Scientist: The surface this binder covers is mostly helical, a nonpolar patch bordered by charged side chains. It belongs to a ribbon-helix-helix domain-containing protein from Azospirillum.

The target sequence is: MQTLEKATAESTKGANIAMLMSWPMMTARTLPLPDRRARIRLETAVWDGLDAISAIEGRSIRELCGDLDASRSTGASLPSAIRNYVLDYFRKAERMQGL

The starting minibinder, 65 residues long, is: MSEESKKIIRKFFRKALAFLELLHRIREQGISNASEEEAKEFIKLLKEFKEAHKEFIEALKKEKN

Folding the sequences together gives this model.
């Protein structure tokens, strides 16, 4: 929540684009996966989504990311697998609510 | 779980989906290619997502204790 409310102090023209160019704010977490310690960089909003899923499902971030790492297709990075998982989770939840 | 908490959780899911869909689209096209209108929507949806996420966390805490 640190940059959104502060970005309005920049130039009046293009302030929204300047805010977007400084976003997404990336944070890294080091996770103890079954076979390695992985340093994973993701947008803070993606981490927030994953944390929410962890709380809802009662599964740790380690367990979720470990499963994603084991099942990701060749060529897909772990960060990309996590982003897709988080987005797909909320897509599926929306469809089930609509039923 | 209480009906109030269920409403908060549904709102969070809606806000999360809206924001994450836009984030995905902007990443696919390239962040530097975003229009001013897309940047405005991104900032709006990010703020709404962060607000809903905070309410979601508080609702989960209430259901626990």
């Amino acid at each position: 929540m640190q940059t959104l409310e502060k970005a309005t102090a920049e130039s009046t023209k293009g302030a929204n684009i300047a805010m977007l160019m400084s976003w997404p704010m990336m944070t890294a977490r080091t996770l103890p996966l079954p076979d390695r310690r992985a340093r994973i960089r993701l947008e803070t909003a993606v981490w927030d989504g994953l944390d929410a899923i962890s709380a809802i499902e009662g599964r740790s971030i380690r367990e979720l990311c470990g499963d994603l790492d084991a099942s990701r297709s060749t060529g897909a990075s772990l960060p990309s697998a996590i982003r897709n998982y988080v987005l797909d989770y909320f897509r599926k939840a929306e469809r089930m609510q609509g039923l | 779980m209480s009906e109030e908490s269920k409403k908060i959780i549904r709102k969070f899911f809606r806000k999360a989906l809206a924001f994450l869909e836009l984030l995905h689209r902007i990443r696919e096209q390239g962040i530097s290619n975003a229009s001013e209108e897309e940047a405005k929507e991104f900032i709006k949806l990010l703020k709404e997502f962060k607000e809903a996420h905070k309410e979601f966390i508080e609702a989960l805490k209430k259901e626990k204790n």

How do they fit together?

Colleague: The binder's first helix lies across target L87, F90 and R91, while its second runs past target N16, A45, D48 and A52. Every structure and effect on binding here comes from computation, not measurement.

Scientist: Binder F42, in the second helix, rests against target L20 and W23. With the swap F42Y, would you expect a stronger or weaker binder?

Colleague: Stronger, by prediction, so this becomes the working design. The tyrosine meets target M21 instead, and binder L20 gains target V86 and L87, though some other contacts go. The benefit may come from that resettling more than from the added hydroxyl itself.

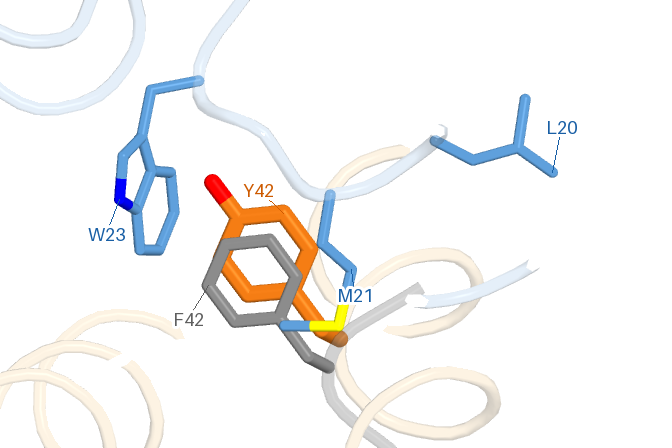
F42Y near target L20, M21 and W23, with the old side chain gray, the new one orange and target residues blue. The close-ups each come from a single predicted structure, whose polar contacts are dashed; the text counts only contacts that most of the models share.

Scientist: In the first helix, R10 grazes target G98 and F19 touches target A45. Suppose I claim that R10L with F19M binds better. Do you agree?

Colleague: I disagree; predicted binding is about equal, so neither is kept. The leucine reaches target Q97, and methionine still covers A45, plausibly standing in for the ring.

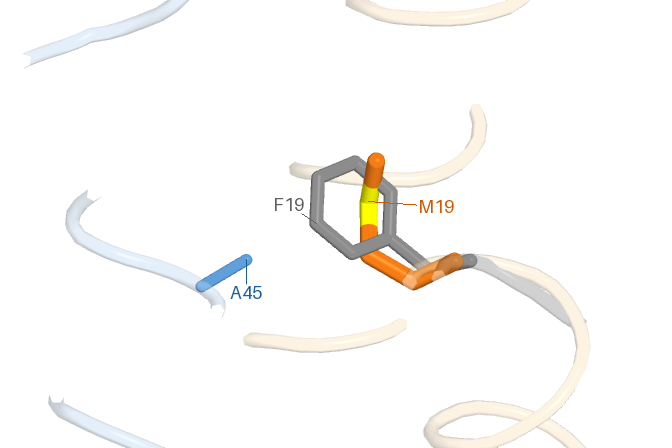
F19M beside target A45.

Scientist: K50, in the second helix, hydrogen-bonds to target T44, touches A45 and forms a salt bridge with D48. Does K50Y bind less well?

Colleague: No, just as well in the predictions, and lysine stays. Tyrosine hydrogen-bonds to target D48 and the backbone of A45, apparently trading one set of polar contacts for another.

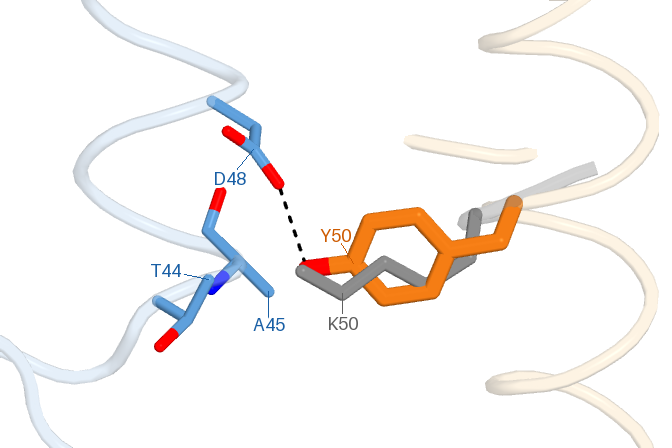
K50Y with target T44, A45 and D48.

Scientist: E21, in the first helix, lies against target L87 and pairs with the positive charge of R91. Should E21D bind worse than the working design?

Colleague: Yes, it is predicted to be worse, so glutamate stays. Aspartate keeps the salt bridge but loses target L87, and binder L20 leaves target V86 and L87. With charge unchanged, glutamate's extra methylene probably supplies useful reach and nonpolar contact.

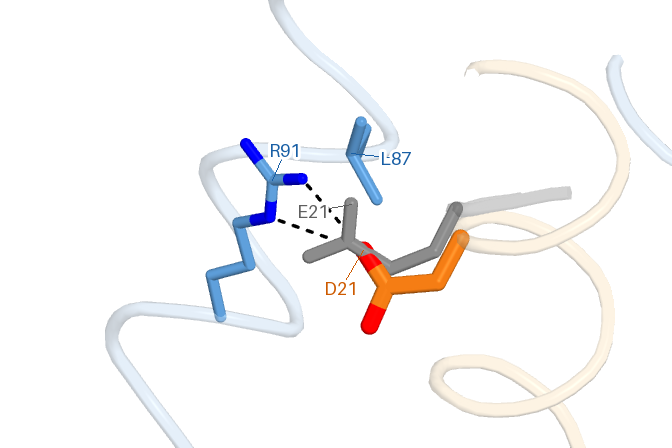
E21D with target L87 and R91.

Scientist: F49, in the second helix, sits against target A45. Imagine a design differing only by F49L. How would its affinity compare?

Colleague: Its predicted affinity is far lower, and the swap is dropped. Leucine hardly reaches A45, and the binder shifts: its F12 loses target F90 and meets D48 and G49. The larger ring may brace the whole binder in position.

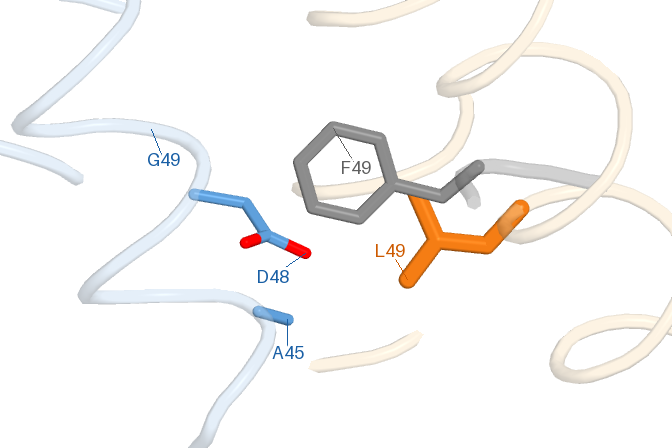
F49L near target A45, D48 and G49.

Scientist: In the first helix, F13 touches target I56, Y89, F90 and A93, while binder L20 touches target V86, L87 and F90. Would F13I with L20F beat the working design?

Colleague: Most likely yes, the predictions say, and both carry forward. Binder F20 keeps leucine's partners and adds target A45, V46 and G49. Binder I13 meets target F90, A93, E94 and Q97, and binder R10 gains a backbone hydrogen bond to Q97. The new ring plausibly fills nonpolar space between target helices, but neither swap can be credited alone.

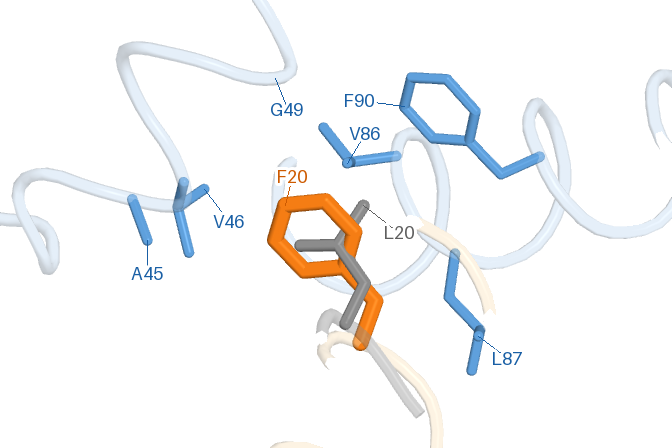
L20F among target A45, V46, G49, V86, L87 and F90.

Scientist: Binder K50 engages target T44, A45 and D48, and binder H53, one turn along, also touches D48. Would K50N with H53N be stronger or weaker?

Colleague: Neither; computed binding is comparable, and the working design stands. Both asparagines only brush D48, suggesting that the salt bridge adds little overall, perhaps because water competes for those charges.

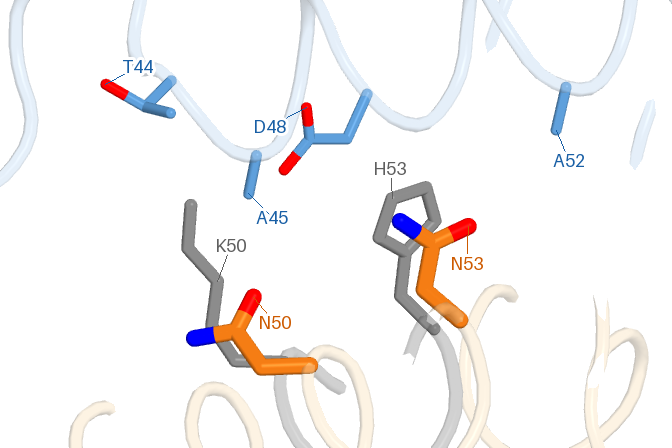
K50N and H53N near target T44, A45, D48 and A52.

Scientist: In the first helix, I9 has no lasting partner on the target, while L17 lies against target F90, R91 and E94. Say I9Q with L17A binds better. Agree or disagree?

Colleague: Disagree; it is modelled as about equal and isn't kept. Glutamine skims target I56 and Q97. Alanine still touches target F90 and E94, and binder E21 settles against R91, possibly compensating.

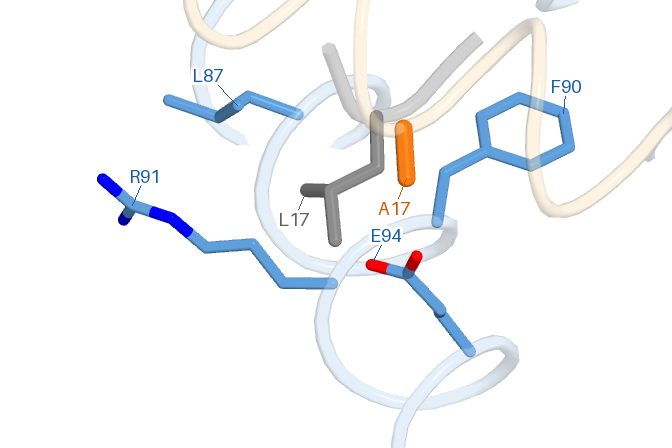
L17A near target L87, F90, R91 and E94.

Scientist: In the working design, Y42 now only grazes target P24. Does Y42H bind less well?

Colleague: No, it is expected to bind just as well, and tyrosine stays. Histidine lightly touches target L20. Neither ring makes much contact in this setting, which may explain the tolerance.

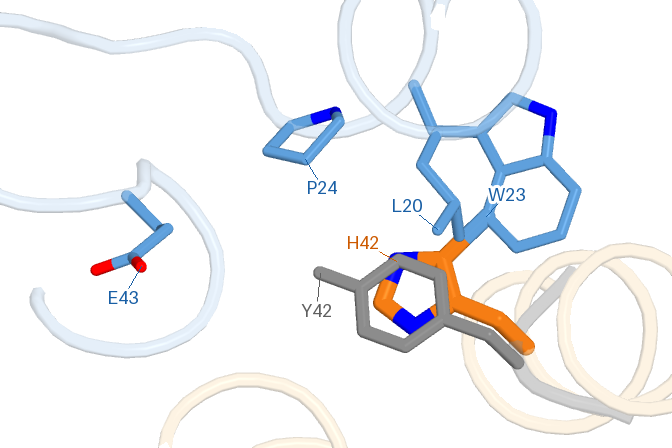
Y42H near target L20, W23, P24 and E43.

Scientist: L60, late in the second helix, just reaches target A55. Should L60T bind worse?

Colleague: No, about the same by prediction, so nothing changes. Threonine has no consistent contact, while binder F56 picks up A55. Position 60 seems peripheral.

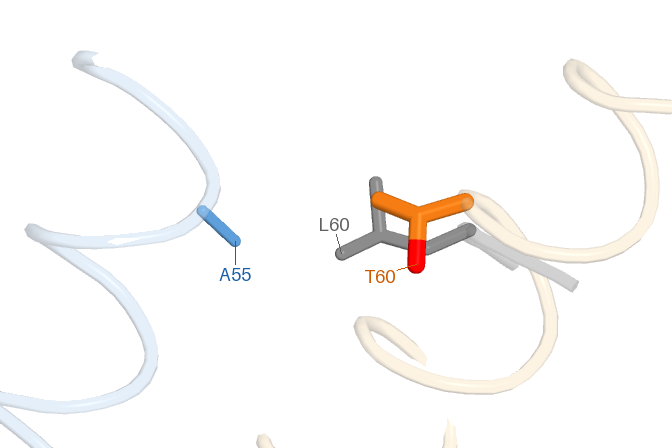
L60T beside target A55.

Scientist: Binder I9 still lacks a regular partner, and binder H53 rests on target D48. Imagine I9Q together with H53F. How would affinity compare?

Colleague: Predicted affinity is roughly unchanged, and neither is adopted. Glutamine again brushes target I56 and Q97, and phenylalanine spans D48 and A52. These additions may bury too little surface to matter.

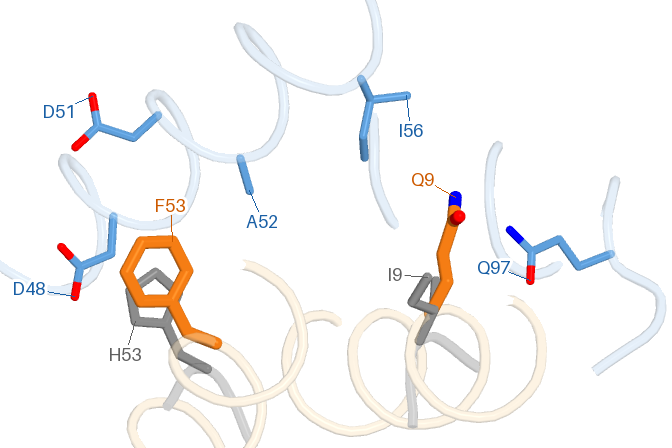
H53F and I9Q with target D48, D51, A52, I56 and Q97.

Scientist: If H53F alone replaced that histidine beside target D48, would it beat the working design?

Colleague: Probably not; they are computed to be even, so histidine stays. The ring again adds target A52. This suggests that I9Q is not masking a benefit in the paired design.

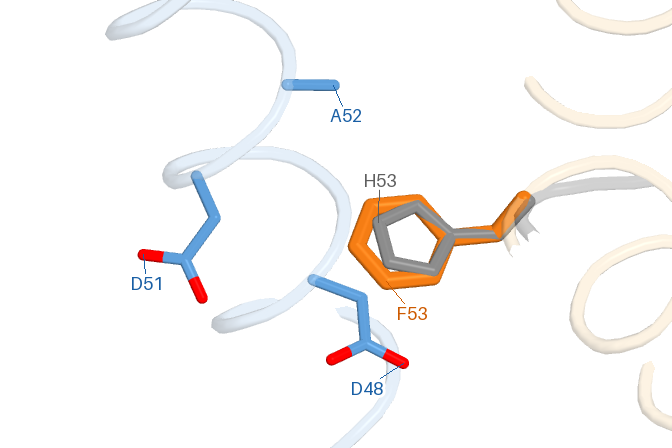
H53F with target D48, D51 and A52.

Scientist: And L17A alone, trimming the leucine that meets target F90, R91 and E94: stronger or weaker?

Colleague: Neither; predicted binding is comparable, and leucine remains. Alanine keeps F90 and E94 but gives up R91, so a small nonpolar side chain appears sufficient here.

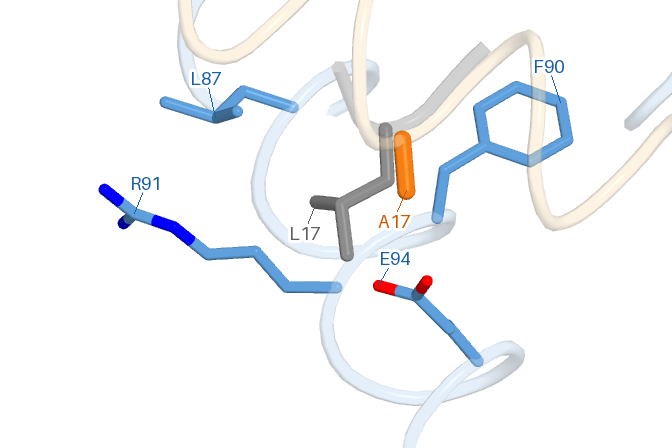
L17A beside target L87, F90, R91 and E94.

Scientist: A39, early in the second helix, makes faint contact with target L20. I claim A39R binds better. Do you agree?

Colleague: No, it is about equal in the predictions and is set aside. Arginine finds no stable partner, and the binder shifts on the target. The contacts don't explain why this shift costs nothing.

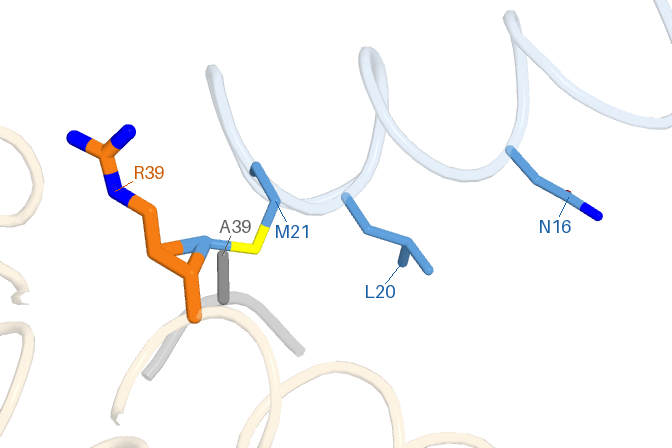
A39R near target N16, L20 and M21.

Scientist: E36, in the same helix, skims target N16, and binder H53 touches target D48. Does E36L with H53F bind less well?

Colleague: No, just as well as modelled, and neither carries forward. Leucine only grazes target K13 and I17, while phenylalanine covers D48 and A52. Position 36 is probably too loosely engaged for its charge to count.

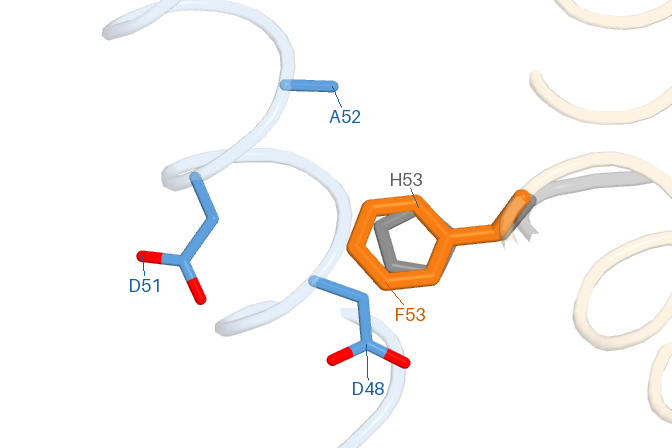
H53F beside target D48, D51 and A52.

Scientist: I31, in the binder's loop, makes no persistent target contact. Should I31P, with H53F replacing the histidine against target D48, bind worse?

Colleague: No, expected binding is about the same, and the working design stands. Proline meets target W23, and phenylalanine again meets D48 and A52. Extra contact in these places seems to buy little.

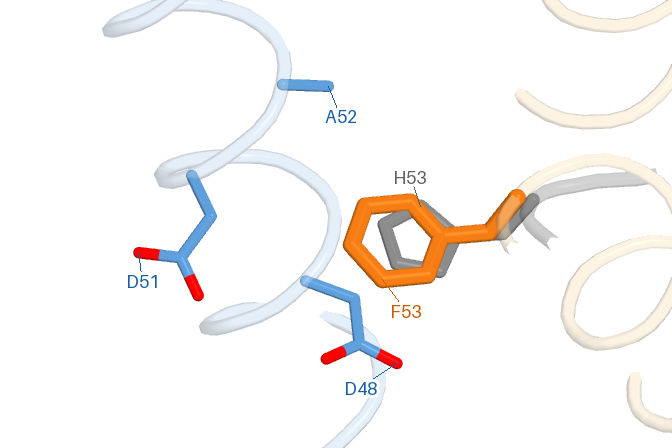
H53F near target D48, D51 and A52.

Scientist: Which design is best overall?

Colleague: The one carrying F13I, L20F and F42Y. It is predicted to bind far better than the start, and its interface is modelled with confidence.

Its sequence is: MSEESKKIIRKFIRKALAFFELLHRIREQGISNASEEEAKEYIKLLKEFKEAHKEFIEALKKEKN

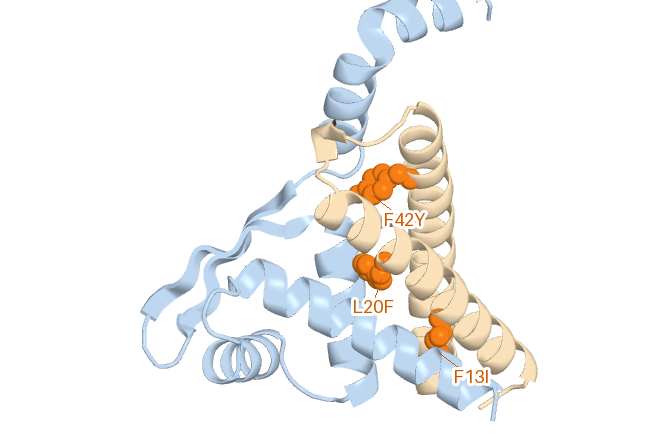
The whole final complex, with the target pale blue, the binder pale orange and side chains that differ from the start as orange spheres.

Scientist: So what does this target want from a binder?

Colleague: The predictions favor nonpolar coverage around target F90, supplied by binder F12, I13, A16, L17 and F20. Isoleucine at 13 and phenylalanine at 20 are favored as a pair, with the ring reaching from target A45 to L87, while position 17 can be as small as alanine. They also favor a large aromatic at binder 49 against target A45, and glutamate at binder 21, long enough to touch target L87 while pairing with R91. Tyrosine is preferred to phenylalanine at binder 42 in the starting design, though histidine matches it later.

The swaps tried at binder 31, 36, 39, 50, 53 and 60 leave predicted binding about level, even when they add contacts. What the predictions advise against is shortening binder E21 or, above all, shrinking F49, even when the replacement keeps the same charge or nonpolar character.